Q: The target is an Hpt domain-containing protein from Gammaproteobacteria, with this sequence: MATDNENRIDVVDPLARKLVGKYLDNRRDDVGKLTQAVTEADFETIRVTGHNLYGSGAAYGFEEISGIGAGIERAAESRDVPAIQQLIADLRGLLTRLGVG

The starting nanobody, numbered sequentially along its chain, is: QVQLQESGGGLEQPGGSLRLSCATSGVTGRIAIMGWYRQAPGKQRELVATFPAGEPPDYADFVEGRFTISRDNAKNTVYLQMNGLRPEDTAVYYCHALIWHPRYRSFDEYWGQGTQVTVSS

A model of the two together, with the target as the first chain:
């Protein structure tokens, strides 16, 4: 039965499901932290947050989170505010899609 | 194939210290969670500490600040520093890993063979 081909993370273990959910909830807090850091021109916080997203996303099966994290880190190093803002929006949209599941 | 190998167990006196190590090998995915469990004779296996990727470590209440889990990602190794040992800490300690496998899009659990910790009464 092929009624749904959406690209969702399959989590078969109840403990893993709980931990993945907690991971994603904490990433929603990161969106707020990044938004605040942009208003304060706190590029070090932006860089470190991006680095941590990069380092953790793939471990939970979220390669796109890791990709966004790497982008944020690079954009922070060059102080590219428009790029940072676009990547924050991308992260917010991704987390909304994942949270609906 | 993923293998977890514990070391560092042994016999200690109350108040003493031990440092457990768990080396991983054969990992082709990313390690989401590493941790330590223990099992005393006649009891069920229980969580001691976990260290999830991207999150602070978490500890069972009975640890009461006496144990510290840490990871050395360069060596794919997790440690449990155990201080203030008590006779009730006597158990086999098992290393645990939850690993994401991108090819199969799934998590698998892995366990070591265990290392005995004995604290004299």
């Amino acid at each position: 039965m092929a009624t749904d081909n959406e690209n969702r993370i399959d989590v078969v273990d109840p403990l893993a499901r709980k931990l993945v959910g907690k991971y994603l909830d904490n990433r929603r807090d990161d969106v707020g932290k990044l938004t605040q850091a942009v208003t304060e021109a706190d590029f070090e916080t932006i860089r470190v947050t991006g680095h941590n997203l990069y380092g953790s996303g793939a471990a939970y099966g979220f390669e796109e989170i890791s990709g966004i994290g790497a982008g944020i880190e690079r954009a922070a190093e060059s102080r590219d505010v428009p790029a940072i803002q676009q990547l924050i929006a991308d992260l917010r949209g991704l987390l909304t899609r994942l949270g609906v599941g | 194939q993923v293998q977890l190998q514990e070391s560092g167990g042994g016999l200690e006196q109350p108040g003493g210290s031990l440092r457990l190590s768990c080396a991983t090998s054969g990992v082709t995915g990313r390690i989401a969670i590493m941790g330590w469990y223990r099992q005393a004779p006649g009891k069920q296996r229980e969580l001691v500490a976990t260290f999830p990727a991207g999150e602070p470590p978490d500890y069972a209440d009975f640890v009461e600040g006496r144990f510290t889990i840490s990871r050395d990602n360069a060596k794919n190794t997790v440690y449990l520093q155990m201080n203030g040992l008590r006779p009730e800490d006597t158990a086999v300690y098992y290393c645990h890993a939850l690993i994401w496998h991108p090819r199969y899009r799934s998590f698998d659990e892995y366990w070591g063979q265990g290392t005995q910790v004995t604290v004299s009464s």

A: Every structure and binding effect discussed here is computed rather than measured.

Q: What does arginine 30 to leucine do in the nanobody's CDR1?

A: It leaves predicted binding about the same. Arg30 rests against the target's Ala58 and Ala59, and leucine does likewise, which suggests that nonpolar contact matters more here than charge. The starting design remains the current lead.

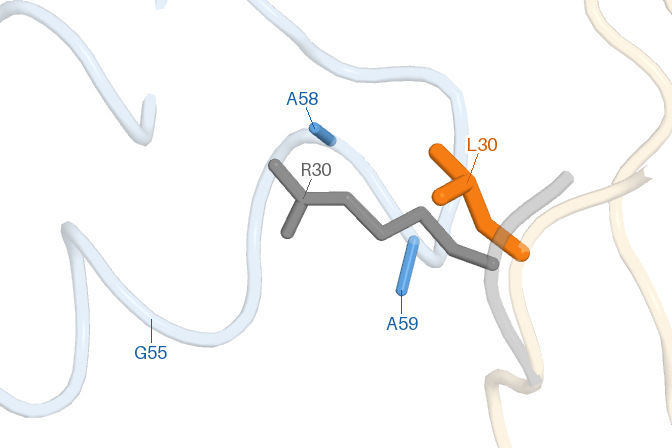
Arginine 30 to leucine near target Ala58 and Ala59, with the old side chain gray, the new one orange and target residues blue. Throughout, dashed lines are the polar contacts of just the one model drawn; the description keeps to bonds found in a majority of the models.

Q: What about alanine 53 to histidine together with glycine 54 to leucine, in CDR2?

A: The pair is a predicted loss. Originally, Ala53 grazes the target's Ser56, Ala59 and Tyr60, and Gly54 grazes Ser56. The mutant cannot be placed reliably on the target. Added bulk or the loss of glycine's flexibility could be responsible, but neither substitution can be singled out.

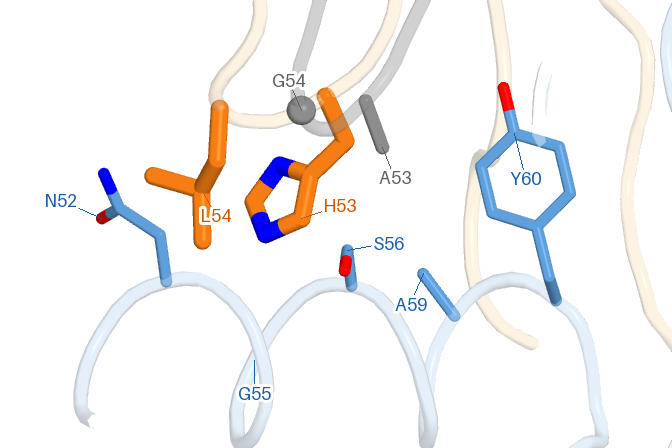
Alanine 53 to histidine and glycine 54 to leucine, with target Ser56, Ala59 and Tyr60.

Q: And tryptophan 100 to tyrosine, in CDR3?

A: Expected affinity hardly moves, so the current lead stays. Trp100 lies against the target's Ile9, Ala59, Tyr60 and Gly61, whereas the smaller tyrosine keeps only Gly61. The contacts do not explain why this costs so little.

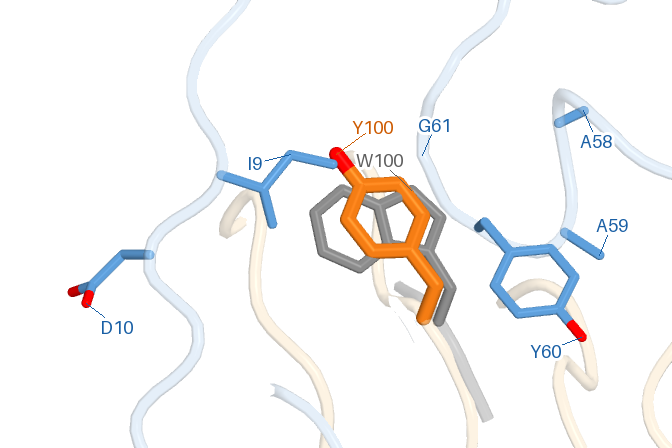
Tryptophan 100 to tyrosine beside target Ile9, Ala59, Tyr60 and Gly61.

Q: How does glutamate 55 to aspartate fare in CDR2?

A: The modelled interaction gets much stronger, and this mutant becomes the current lead. Both side chains touch and hydrogen-bond to the target's Asn26 and form a salt bridge with its Arg27. The new contacts appear in CDR3, where His96 meets target Leu15, Phe107 meets Ile9 and Glu109 meets Ala16. Aspartate is one carbon shorter, so it may preserve the polar pairing while letting the rest of the nanobody sit more snugly.

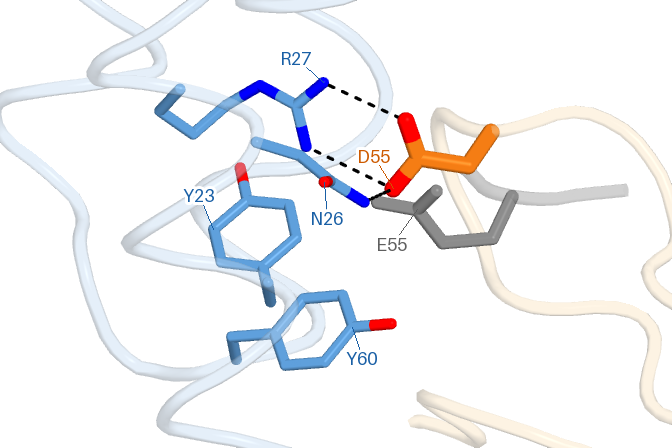
Glutamate 55 to aspartate, with target Asn26 and Arg27.

Q: What happens with alanine 32 to isoleucine, in CDR1?

A: It is predicted to destabilize the complex severely. In the current lead, Ala32 sits against the target's Tyr60 and hydrogen-bonds to it through the backbone. With isoleucine, no convincing bound arrangement emerges. A branched side chain probably needs more room than this close approach allows.

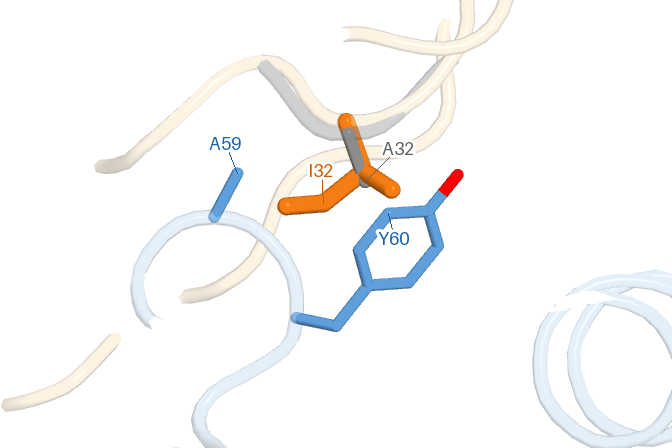
Alanine 32 to isoleucine near target Ala59 and Tyr60, with the mutant laid onto the earlier design's pose.

Q: What comes of proline 52 to lysine, in CDR2?

A: There is no appreciable predicted change, and it is not kept. Either residue only brushes the target's Tyr60. The backbone of nanobody Gly54 gains a hydrogen bond to target Arg27 while Ala32 loses its bond to Tyr60, and the two may offset each other.

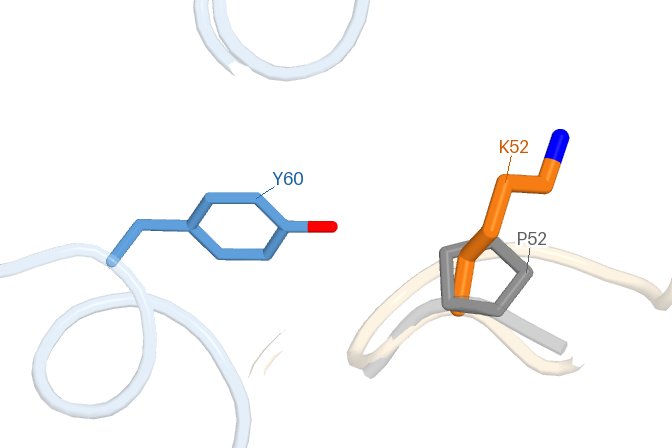
Proline 52 to lysine near target Tyr60.

Q: Suppose alanine 32 to arginine is combined with alanine 53 to glycine?

A: That is expected to reduce affinity sharply. The two alanines contact the target's Tyr60 and Ser56 respectively, and the mutant has no dependable docking position. Crowding by arginine would fit the isoleucine result, although the substitution at 53 may contribute too.

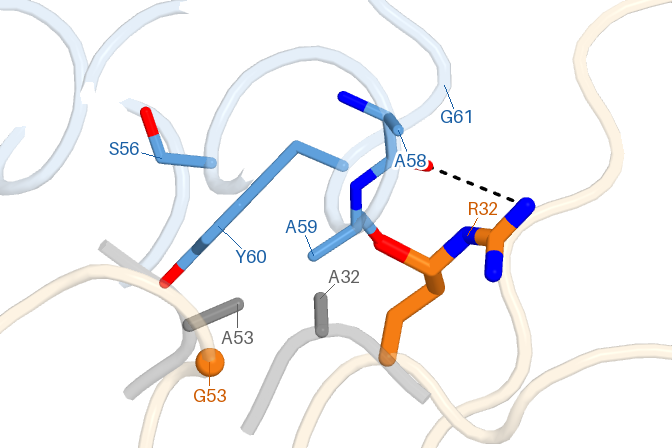
Alanine 32 to arginine and alanine 53 to glycine, with target Ser56, Ala59 and Tyr60.

Q: And alanine 32 to glycine?

A: This is predicted to diminish binding. In place of alanine's packing and backbone hydrogen bond, glycine makes only glancing contact with the target's Ala59 and Tyr60. Nanobody His96 also leaves target Leu15, and Glu109 leaves Leu15 and Ala16. The methyl group may help by filling a small space or by steadying the loop.

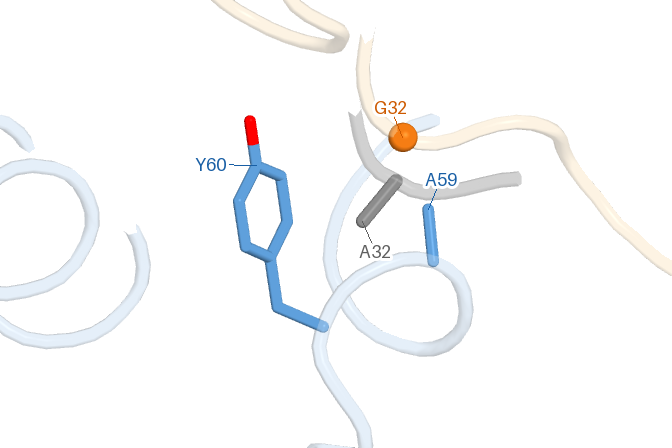
Alanine 32 to glycine beside target Ala59 and Tyr60.

Q: What is the effect of histidine 96 to phenylalanine, in CDR3?

A: The modelled interaction is about as strong as before, so histidine stays. His96 touches the target's Leu15, while phenylalanine touches Leu19. Framework residue Tyr37 picks up Leu15, but Trp111 loses it, and Glu109 loses both Leu15 and Ala16. Contacts on this hydrophobic patch seem to be redistributed without net benefit.

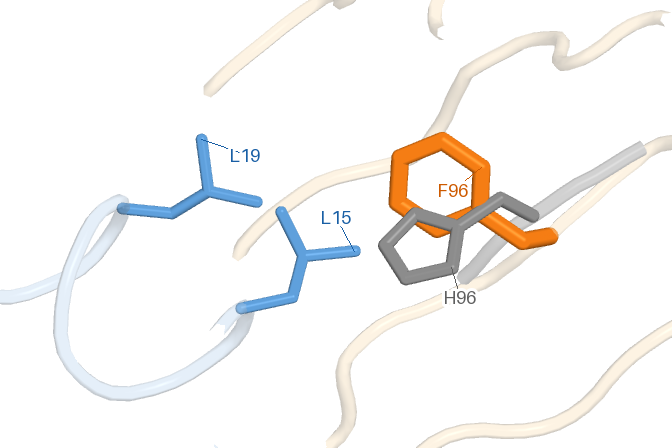
Histidine 96 to phenylalanine, with target Leu15 and Leu19.

Q: How about alanine 32 to proline?

A: Predicted binding holds roughly level, and the current lead is unchanged. Proline gives up alanine's hold on the target's Tyr60 and makes no steady contact of its own. Nanobody Arg30, Ile33 and His96 lose target Ala59, Leu19 and Leu15 respectively, but Ala53 now packs against Tyr60 and the Gly54 backbone hydrogen-bonds to target Asn52. Proline is compact and rigid, and the new CDR2 contacts may compensate for those lost.

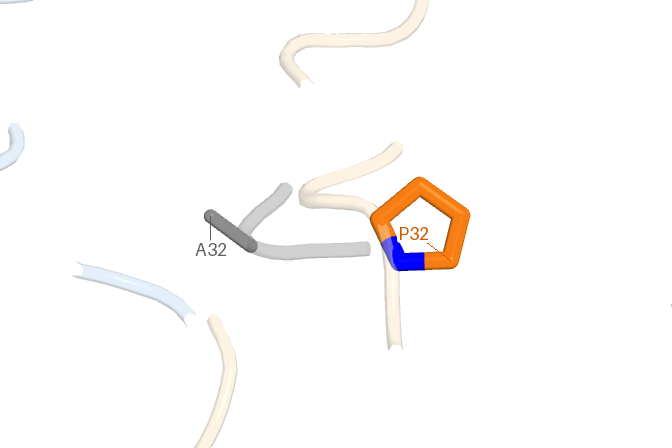
Alanine 32 to proline, with the old binder laid onto the new pose and no target residue close enough to draw.

Q: What do aspartate 108 to threonine and glutamate 109 to threonine do together in CDR3?

A: They give a predicted gain, and both are carried into the current lead. Glu109 touches the target's Leu15 and Ala16, but puts a negative charge near its Asp13. Thr109 gives up that packing and hydrogen-bonds to Asp13. Position 108 has no steady contact in either form. Exchanging repulsion for a hydrogen bond is a plausible explanation, though the share of each substitution is unknown.

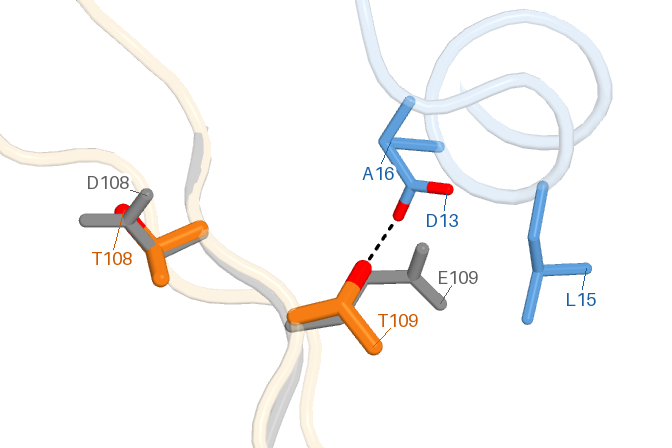
Aspartate 108 to threonine and glutamate 109 to threonine, with target Asp13, Leu15 and Ala16.

Q: Does phenylalanine 107 to tyrosine, in the same loop, make a difference?

A: It is neutral for predicted affinity and is not adopted. Both rings lie against the target's Val11, Val20 and Tyr60. Tyrosine adds contact with Ile9 and a hydrogen bond to the Tyr60 backbone, but nanobody Ala32 loses its own bond to Tyr60. The shared aromatic packing seems to be the main contribution.

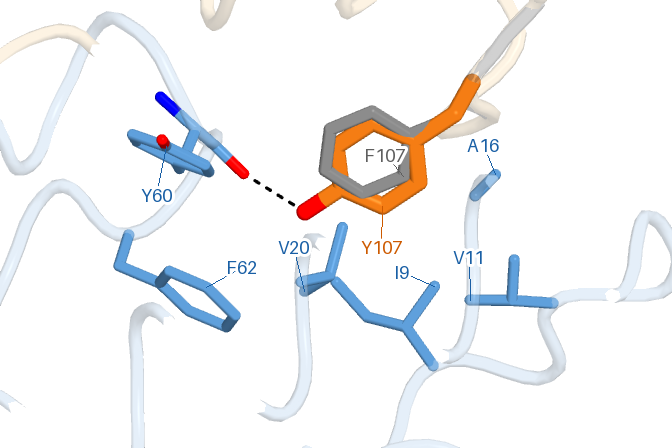
Phenylalanine 107 to tyrosine among target Ile9, Val11, Val20 and Tyr60.

Q: What about leucine 98 to valine, also in CDR3?

A: The modelled interaction gets weaker. Valine still touches the target's Ala16, as leucine does, but nanobody Asp58 loses its salt bridge to target Lys22, His96 loses Leu15 and Phe107 loses Val11. A shorter side chain that branches next to the backbone may alter how the whole binding face sits.

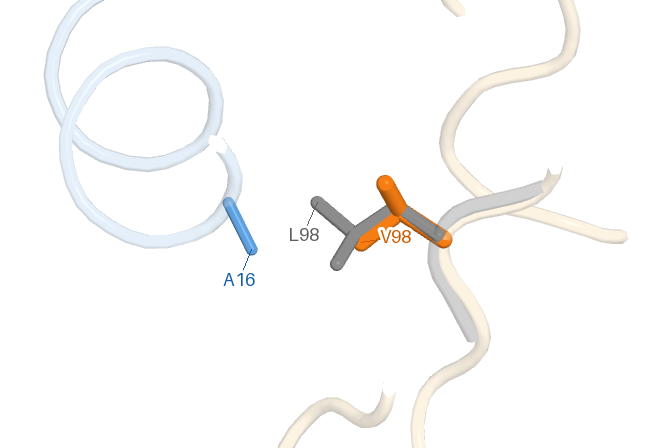
Leucine 98 to valine near target Ala16, with the old binder laid onto the new pose.

Q: And alanine 32 to tyrosine?

A: The result is a large predicted loss. Where alanine packs and hydrogen-bonds against the target's Tyr60, tyrosine leaves the complex without a trustworthy arrangement. As with isoleucine, a lack of space is the likely reason.

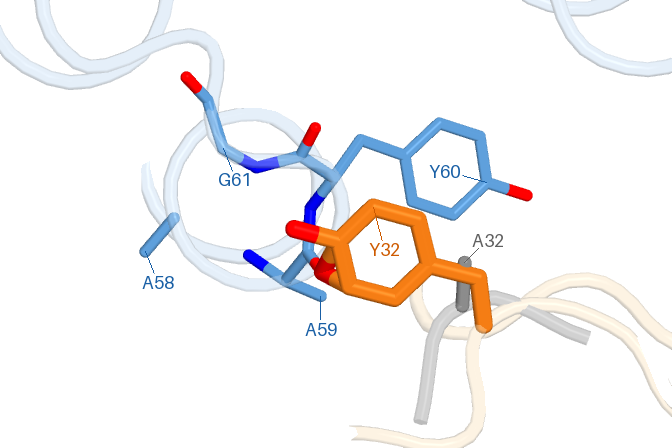
Alanine 32 to tyrosine beside target Ala59 and Tyr60.

Q: What does threonine 109 to serine do?

A: Expected affinity is essentially unchanged, so threonine stays. Serine keeps the hydrogen bond to the target's Asp13, suggesting that the hydroxyl matters more than the methyl. Nanobody Arg30 gains a salt bridge to target Glu63 and a hydrogen bond to the Ala58 backbone, and the Ala53 backbone bonds to target Tyr60, yet these bring no clear advantage.

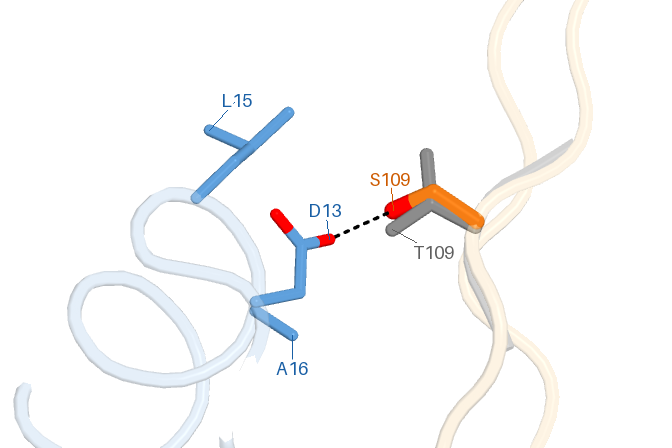
Threonine 109 to serine near target Asp13.

Q: How does leucine 98 to isoleucine compare with the current lead?

A: It is expected to reduce affinity. Residue 98 moves from the target's Ala16 to Leu19, and the nanobody shifts. Its Arg30 gains target Gly55 and Phe107 gains Ala16, but Ile33 loses Tyr60, His96 loses Leu15, and the salt bridge from Asp58 to target Lys22 breaks. Isoleucine matches leucine in size but branches early like valine, so shape appears to be the issue.

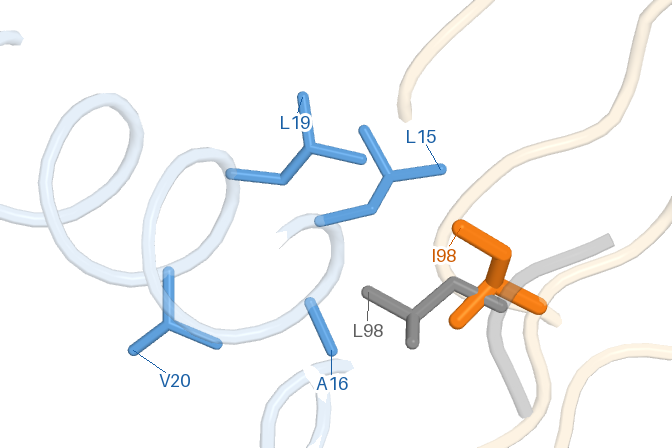
Leucine 98 to isoleucine, with target Ala16 and Leu19.

Q: And alanine 53 to leucine?

A: It is predicted to boost binding, and the mutant becomes the current lead. Ala53 only skims the target's Tyr23, Ser56, Ala59 and Tyr60. Leu53 packs against Ser56, and its backbone hydrogen-bonds to Tyr60, so the longer side chain probably fills spare room and settles the loop. The earlier loss with His53 and Leu54 therefore cannot be put down simply to size at 53.

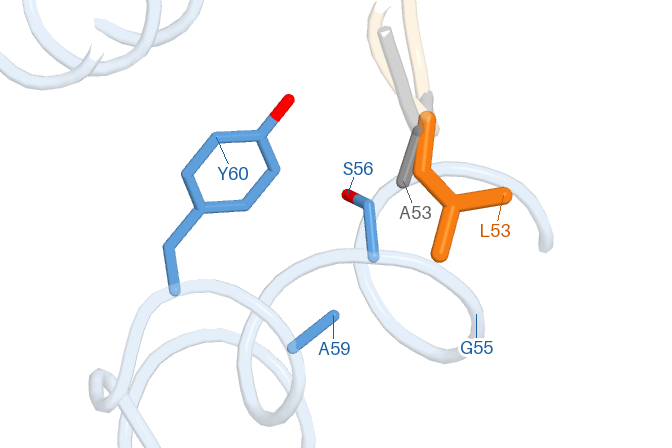
Alanine 53 to leucine, with target Ser56, Ala59 and Tyr60.

Q: Which design is best overall?

A: The current lead, which carries alanine 53 to leucine, glutamate 55 to aspartate, aspartate 108 to threonine and glutamate 109 to threonine. It shows a large predicted gain over the start, with a confidently modelled interface. Its sequence is: QVQLQESGGGLEQPGGSLRLSCATSGVTGRIAIMGWYRQAPGKQRELVATFPLGDPPDYADFVEGRFTISRDNAKNTVYLQMNGLRPEDTAVYYCHALIWHPRYRSFTTYWGQGTQVTVSS

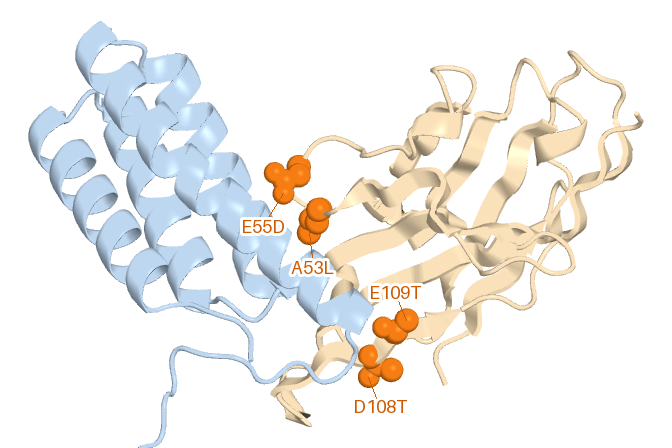
The whole final complex, with the target pale blue, the binder pale orange and side chains that differ from the start as orange spheres.

Q: What does this target want from a binder?

A: The predictions favor close nonpolar packing around the target's Tyr60 and neighboring helical surface, supported by well-matched polar contacts. Nanobody Ala32, Ile33, Trp100 and Phe107 surround Tyr60, with either aromatic ring tried serving at 100 and 107. Leucine suits position 53 against target Ser56 and position 98 against Ala16, while Tyr37, His96 and Trp111 cover target Leu15.

For polar partners, they favor the short acidic Asp55 at the target's Asn26 and Arg27, retention of Asp58 opposite its Lys22, and a small hydroxyl side chain at 109 facing its Asp13. Position 32 needs a compact residue, alanine or proline. The things to avoid are bulk or glycine at 32, valine or isoleucine at 98, histidine at 53 paired with leucine at 54, and probably a negative charge beside the target's Asp13.